The target is a nuclear transport factor 2 family protein from Actinomycetota.

Target sequence: MAKEHPNVMIAREGFEAFEKGDMGWMDEHLSDDVVWHVGGNSKWAGAYEGKAKVLDMFVRQTQAMGSSPDVDIHDILGNDEHVVTLGTARATGPDGSSAEWKYVQVFHIKDGKAVEVWGMAENDAAVDPFLDRLPG

Starting nanobody sequence: QVQLQESGGGLVQAGGSLRLSCAASGRTDGITIMAWFRQTPGKEREFVAAITWDGGVALYADSVKGRLTISRGNAKNTVSLQMNVLKPDDTAVYYCAAYVEEDGRLDKYWGQGTQVTVSS

Here is the predicted structure of the unmutated complex.
């Protein structure tokens, strides 16, 4: 049977690491010049330019939630340049609030490293208020 | 340009504790994150914990949450890893890492490692 595309495997590993709070995937698989787009209109939304800013945002946001989100992957599709992930995420904040949202995450990958990432929710209203309540 | 020196490793029985320390020297002005990784023979280094330099915000791998604590050390430019309730699976060489931002790049520096051995 054919194996998954290498870039799909990289992205799958990324979601596994994300659920575990594991910075190692980002350290290994983000380019130094990566741009990471957080969608929606929360205080976290916007473009994070450069691996240093992305790592800092990841560490702070994960700590602000107190735990890593639970991510159910519906499908991961990709080729030599892009990977698209479809799924549902669930998160609980330190104040006991929670959110569940359908998401699309797109990776532009060159030579095994993400050079640009877009994270988008199906419905920003399902997640933005939760993100705005996080400390930090 | 940044040198890292780990200390505090050793042999301990399962259920015991160790405190690792990492001192950074050289051009430390650009440090943004300090981290601990560990490696067993034949495997790639795996993430253990990280701490932001300016805010002291810590992140942990799930396998170590609740047992290991990363913190800024008492001495200047030092981080510590308090390791409690150690298991044989925690046996590894532990490496300190520093992430340093210079001229729009993020450079990573490694220490030489310190051995932690947990006996059953």
């Amino acid at each position: 049977m054919a194996k998954e595309h290498p870039n799909v495997m990289i992205a799958r590993e990324g979601f596994e690491a994300f659920e575990k709070g594991d910075m190692g995937w980002m350290d290994e698989h983000l380019s130094d010049d990566v741009v990471w787009h957080v969608g929606g209109n929360s205080k976290w939304a916007g473009a994070y330019e450069g691996k240093a800013k992305v790592l800092d945002m990841f560490v702070r946001q994960t700590q602000a939630m107190g735990s890593s989100p639970d991510v159910d992957i519906h499908d991961i599709l990709g080729n030599d340049e892009h990977v698209v992930t479809l799924g549902t995420a669930r998160a609980t904040g330190p104040d006991g609030s929670s959110a569940e949202w359908k998401y699309v995450q797109v990776f532009h990958i060159k030579d095994g490293k993400a050079v640009e990432v877009w994270g988008m929710a199906e419905n920003d209203a399902a997640v933005d208020p939760f993100l705005d309540r996080l400390p930090g | 340009q940044v040198q890292l020196q780990e200390s505090g490793g050793g042999l301990v029985q399962a259920g015991g504790s160790l405190r690792l320390s990492c001192a950074a020297s050289g051009r430390t002005d650009g440090i943004t994150i300090m981290a601990w990784f560990r490696q067993t023979p034949g495997k790639e280094r795996e993430f253990v914990a990280a701490i932001t330099w300016d805010g002291g915000v810590a992140l942990y791998a799930d396998s170590v949450k609740g047992r290991l604590t990363i913190s800024r050390g008492n001495a200047k430019n030092t981080v510590s890893l308090q390791m409690n309730v150690l298991k044989p699976d925690d046996t590894a060489v532990y490496y300190c890492a520093a992430y340093v931002e210079e001229d729009g790049r993020l450079d990573k520096y490694w220490g030489q490692g310190t051995q932690v051995t947990v006996s059953s």

All structures and binding outcomes here are computed predictions, not measurements.

## Mutant 1

Q: How does predicted binding shift, if at all, with A35→L + G55→R in the binder?

A: It stays about the same. Position 35, in CDR1, only grazes target M23 with either side chain. In CDR2, R55 makes fuller contact with target R60 than glycine does, but binder D54 loses its salt bridge to that residue. Gains and losses may cancel. The starting design remains the parent sequence, the best so far, on which each mutant is built.

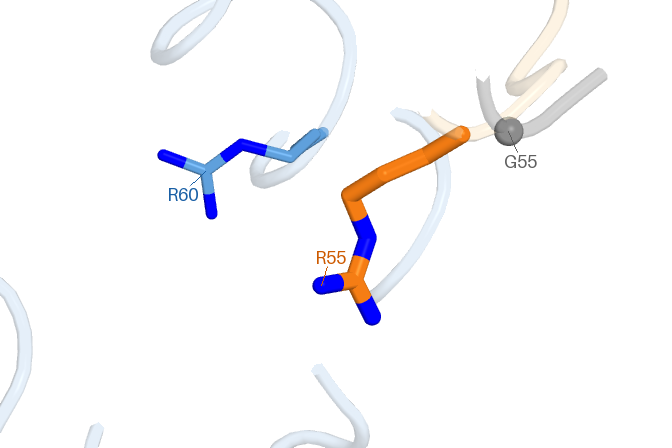
G55→R beside target R60, with the old side chain gray, the new one orange and the target blue. Throughout, dashed lines are the polar contacts of just the one model drawn; a bond that most other predictions lack is treated as absent in the text.

## Mutant 2

Q: Is Y99→P predicted to bind better or worse than the parent sequence?

A: Far worse. The CDR3 tyrosine lies against target M23 and D27 and hydrogen-bonds to D27. The mutant has no reliable bound structure, plausibly because proline removes the broad ring and constrains the backbone.

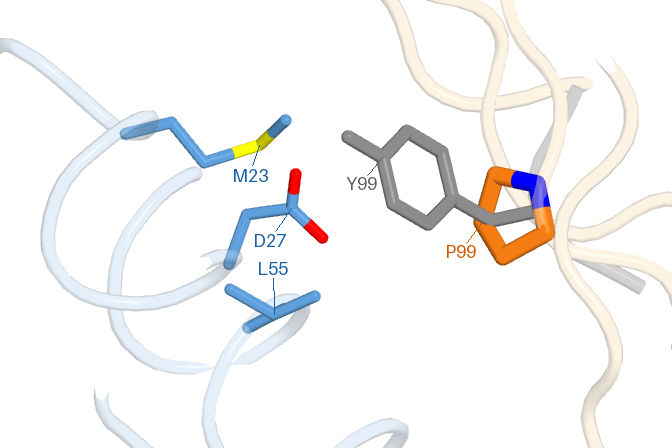
Y99→P overlaid on the parent's pose, with target M23, D27 and L55.

## Mutant 3

Q: Is I33→R + L59→Q neutral for predicted binding?

A: No, it is strongly detrimental. In the parent, I33 of CDR1 meets target M23 and L55, while L59 of CDR2 covers target G21, F58, V59 and T62. The mutant's placement is uncertain. Long polar side chains may suit this largely nonpolar surface poorly, though neither swap is tested alone.

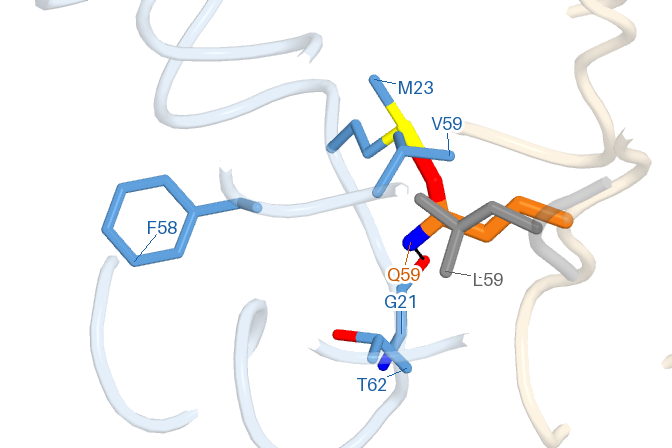
L59→Q among target G21, M23, F58, V59 and T62.

## Mutant 4

Q: Is A58→V + L59→R predicted to be a poorer binder than the parent sequence?

A: Yes, much poorer. Binder A58 only brushes target Q63, whereas L59 occupies the patch around target F58 and V59. Putting a charge there could be costly, but with paired swaps and no dependable pose, the cause stays open.

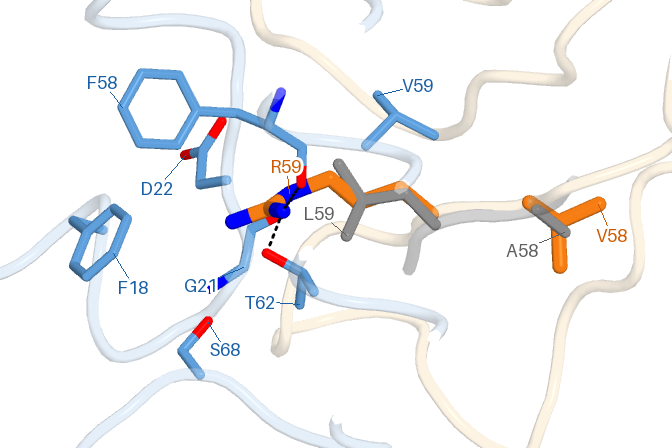
A58→V + L59→R near target residues including G21, F58, V59 and T62.

## Mutant 5

Q: If D107→S is made, does predicted binding suffer?

A: No, it holds steady. Neither aspartate nor serine at this CDR3 position keeps a consistent contact with the target, which probably explains the indifference. The swap is not carried forward.

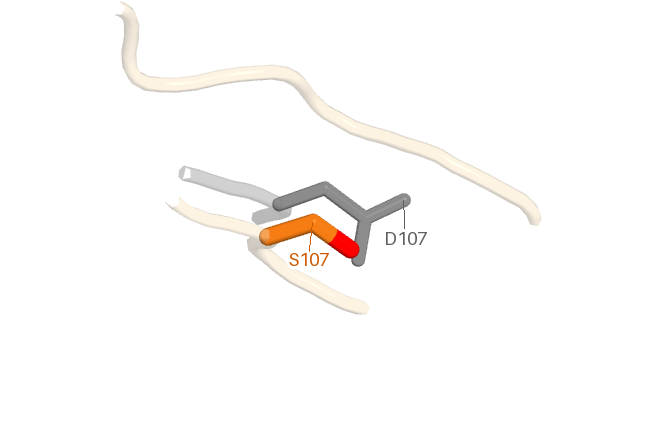
D107→S, with no target residue near enough to draw.

## Mutant 6

Q: Would V57→I + Y99→R be preferred over the parent sequence for engaging the target?

A: No, the parent is predicted to bind far better. Its V57, in CDR2, rests against target R60 and Q63, and its Y99 against target M23 and D27. The mutant alters both sites and cannot be placed reliably, so this pair alone cannot apportion the loss.

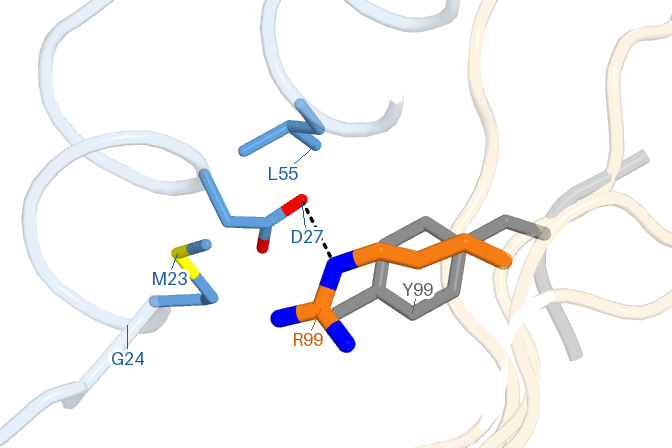
Y99→R with target M23, G24, D27 and L55.

## Mutant 7

Q: What happens to predicted binding with Y99→S + L106→F?

A: It shifts sharply downward. Serine removes the ring lying on target M23 and D27, while phenylalanine adds bulk where L106 of CDR3 meets target K51 and A52. Either could contribute, and the mutant's own contacts are unresolved.

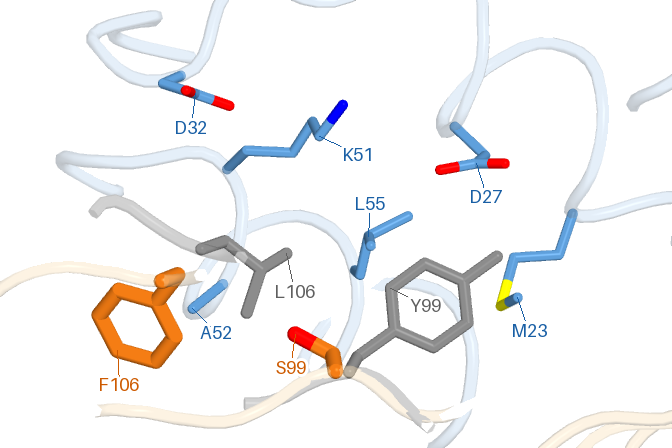
Y99→S + L106→F overlaid on the parent's pose, near target M23, D27, K51 and A52.

## Mutant 8

Q: Is Y99→R alone expected to bind better or worse than the parent sequence?

A: Far worse. Arginine could in principle pair with target D27, yet no convincing complex emerges. A flexible, charged chain seems a poor substitute for a ring against target M23. This swap is enough to produce a loss like that of mutant 6.

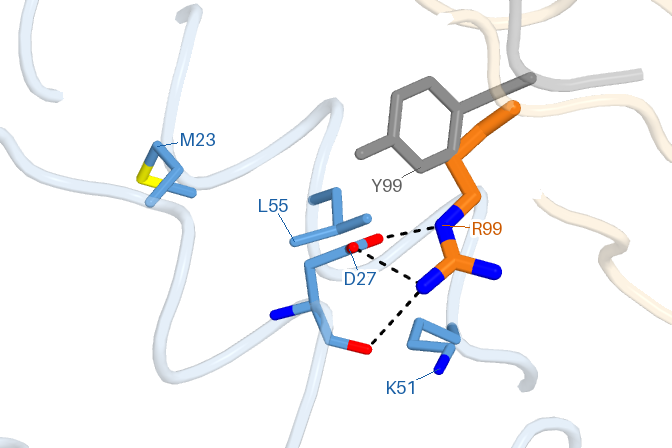
Y99→R with target M23, D27, K51 and L55.

## Mutant 9

Q: Is Y99→N a neutral change as far as predicted binding goes?

A: No, it is very harmful. Asparagine can form hydrogen bonds, but lacks the reach and surface that tyrosine offers target M23 and D27. No pose is trustworthy, and the likely lesson is that polarity alone is insufficient here.

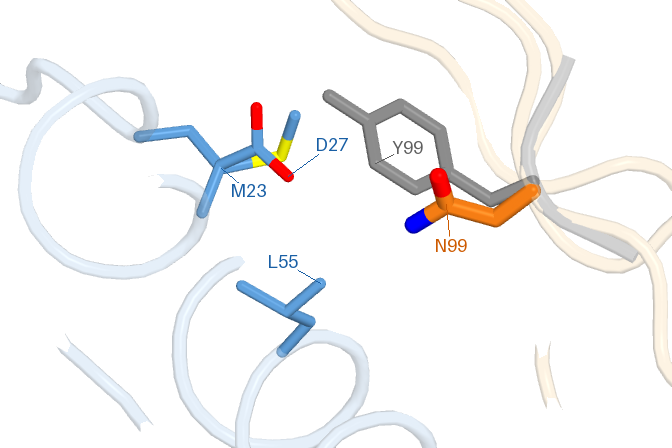
Y99→N overlaid on the parent's pose, with target M23, D27 and L55.

## Mutant 10

Q: Is Y99→H + E101→L modelled as a poorer binder than the parent sequence?

A: Yes, far poorer. Histidine offers target M23 a smaller, more polar ring, and leucine removes a CDR3 charge at the fringe of target A52. The binding mode is uncertain, and the two effects cannot be separated.

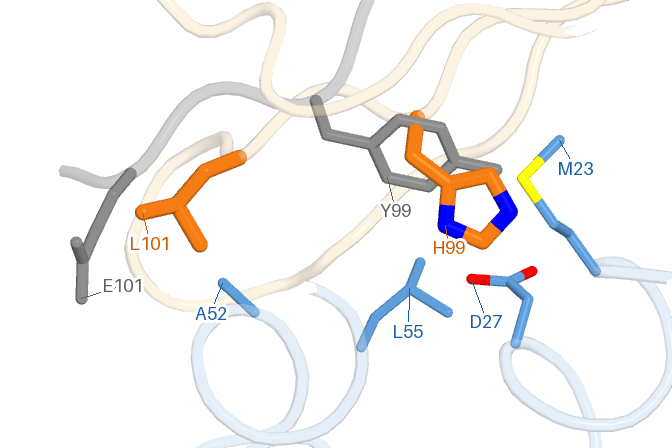
Y99→H + E101→L with target M23, D27, A52 and L55.

## Mutant 11

Q: With V57→Y + Y99→R, would predicted binding suffer?

A: Yes, severely. A large ring replaces the valine beside target R60 and Q63, and the mutant has no settled placement. Since Y99→R is very damaging by itself, this says little about tyrosine at binder position 57.

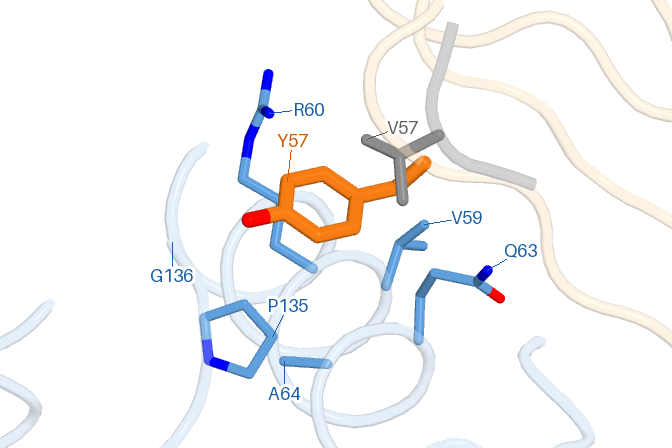
V57→Y overlaid on the parent's pose, near target V59, R60, Q63 and A64.

## Mutant 12

Q: Would V57→I alone be preferred over the parent sequence?

A: No, the parent is expected to bind far better. Isoleucine adds just one carbon beside target R60 and Q63, yet the complex is no longer predicted with confidence. Space there may be tight. The starting design is still the parent sequence.

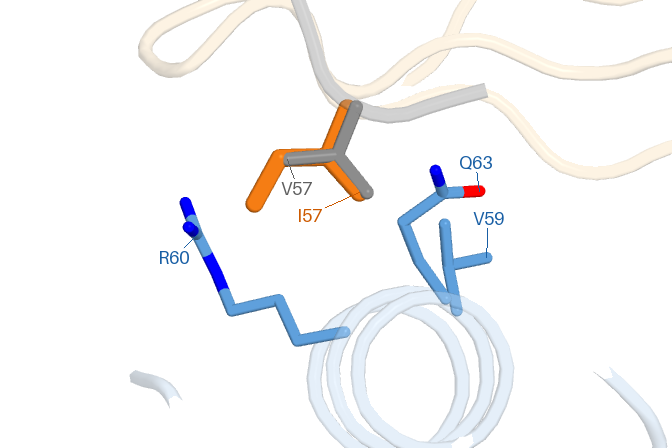
V57→I with target V59, R60 and Q63.

## Mutant 13

Q: How does computed binding shift, if at all, with D54→Y + L59→S?

A: It shifts upward. Binder D54, in CDR2, forms a salt bridge with target R60 but also sits near the like charge of target D56. Y54 has neither interaction, and instead makes a backbone-mediated hydrogen bond with R60. Binder S59 keeps contact with target V59 and T62 while giving up G21 and F58, and binder E101 settles against target A52.

Relief of charge repulsion may outweigh the lost packing, though neither swap is isolated. Both enter the parent sequence.

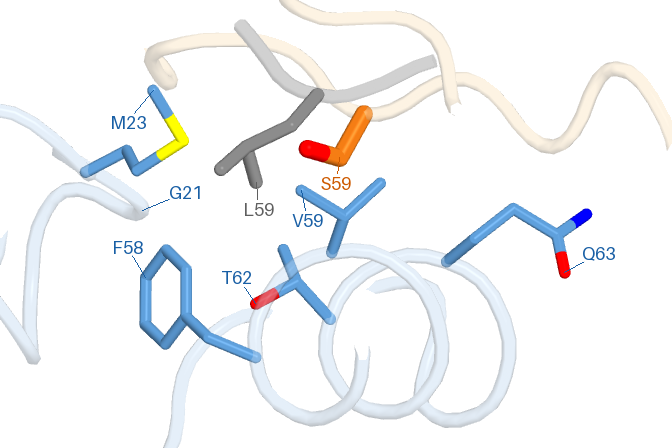
L59→S among target G21, M23, F58, V59, T62 and Q63.

## Mutant 14

Q: Is V57→S predicted to bind better or worse than the parent sequence?

A: Far better. In this parent, valine leans on target V59, R60 and Q63. Serine stays against R60 and hydrogen-bonds to Q63, although binder Y54 loses its hydrogen bond to R60. A small hydroxyl side chain appears to suit these polar neighbours, consistent with the setback from the larger isoleucine. S57 is carried forward.

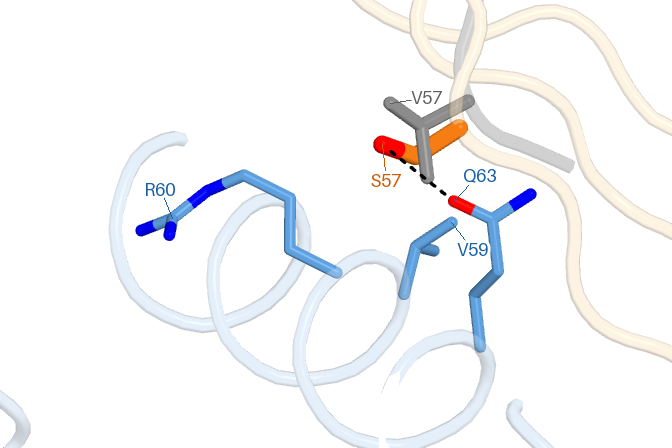
V57→S with target V59, R60 and Q63.

## Mutant 15

Q: Is A58→F + R105→N neutral for predicted binding?

A: No, it is strongly detrimental. Binder F58 presses on target Q63, where alanine only skims V59 and Q63. In CDR3, N105 loses arginine's faint contact with target D32. A hydrogen bond between binder D62 and target S68 also disappears. These modest changes do not explain so large a drop.

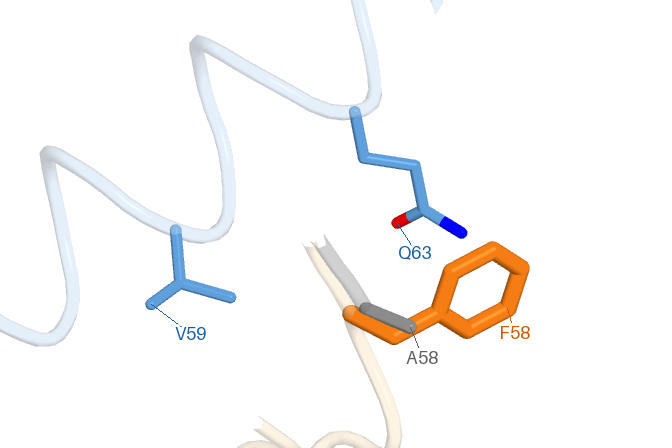
A58→F with target V59 and Q63.

## Mutant 16

Q: Is S59→L + Y99→F predicted to be a poorer binder than the parent sequence?

A: No, a better one. Restored L59 reaches target G21, M23 and F58 as well as V59 and T62. Binder F99 keeps tyrosine's packing against target M23, D27 and L55, without the hydrogen bond to D27. Binder I33 and F37 gain contact with target M23 and G24, respectively, while binder D62 loses its bond to target S68.

Fuller nonpolar coverage may explain the gain, but neither swap can be credited alone. The result suggests that the ring at 99 matters more than its hydroxyl. Both swaps are kept.

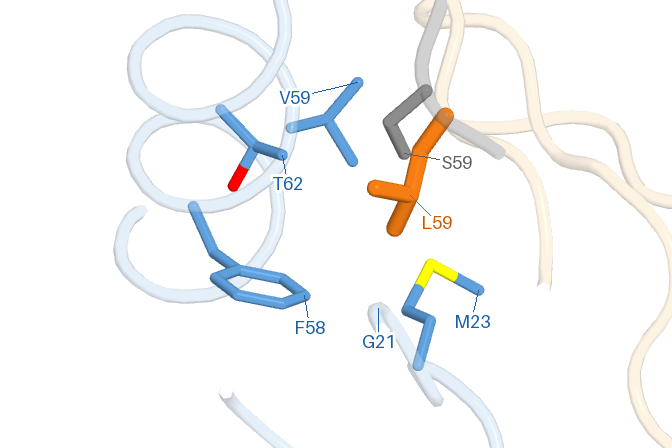
S59→L among target G21, M23, F58, V59 and T62.

## Mutant 17

Q: If S57→I + A58→P is made, does predicted binding suffer?

A: Yes, greatly. Isoleucine cannot supply serine's hydrogen bond to target Q63, and proline may distort the adjoining CDR2 backbone. No reliable complex is available to check either idea, though the result echoes mutant 12. The parent sequence stands.

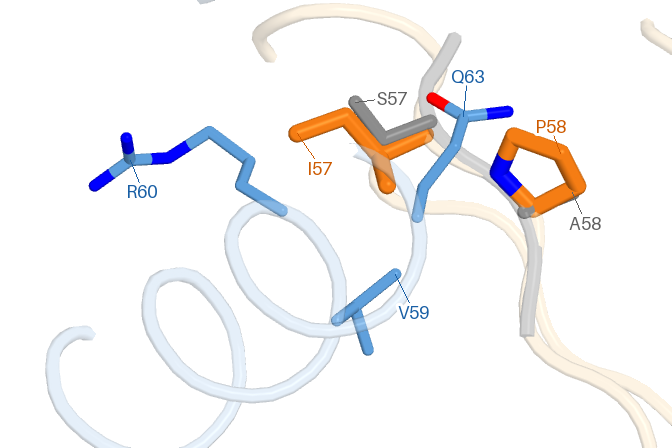
S57→I + A58→P overlaid on the parent's pose, with target V59, R60 and Q63.

## What the predictions favor

The best design is mutant 16, which differs from the start by D54→Y + V57→S + Y99→F. Its interface is modelled with confidence, and it is predicted to bind far better than the starting nanobody.

Final sequence: QVQLQESGGGLVQAGGSLRLSCAASGRTDGITIMAWFRQTPGKEREFVAAITWYGGSALYADSVKGRLTISRGNAKNTVSLQMNVLKPDDTAVYYCAAFVEEDGRLDKYWGQGTQVTVSS

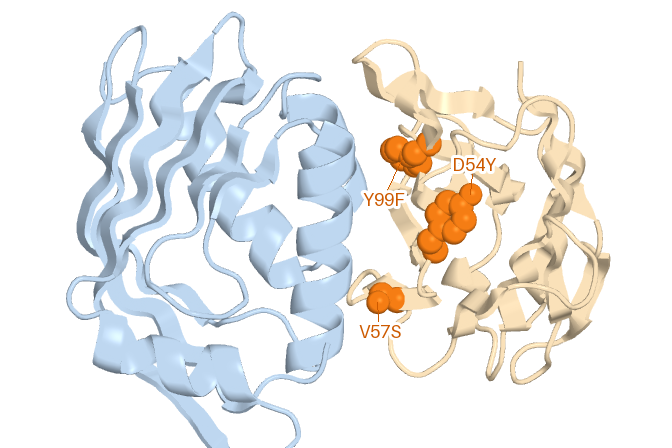
The final complex, with the target pale blue, the binder pale orange and the side chains that differ from the start as orange spheres.

The predictions favor nonpolar cover over target M23, L55, F58 and V59, supplied largely by binder I33, L59 and F99. Position 99 appears to need a large, uncharged aromatic ring, either phenylalanine or tyrosine. Leucine at 59 gives broader packing than serine, although serine also appears in an improved design. Beside target R60 and Q63, position 57 favors small, polar serine, the clearest gain from a single swap. An uncharged residue at 54 may help near target D56.

Around this core, binder F47 meets target D22 and M23, binder D62 makes a backbone hydrogen bond with target K20, binder L106 rests on target K51 and A52, and binder K108 forms a salt bridge with target D27. Their individual importance is untested.

The predictions argue against proline, arginine or asparagine at binder position 99, and against isoleucine at 57. On the weaker evidence of paired swaps, they also discourage long polar or charged side chains at 33 and 59, and replacing the small alanine at 58.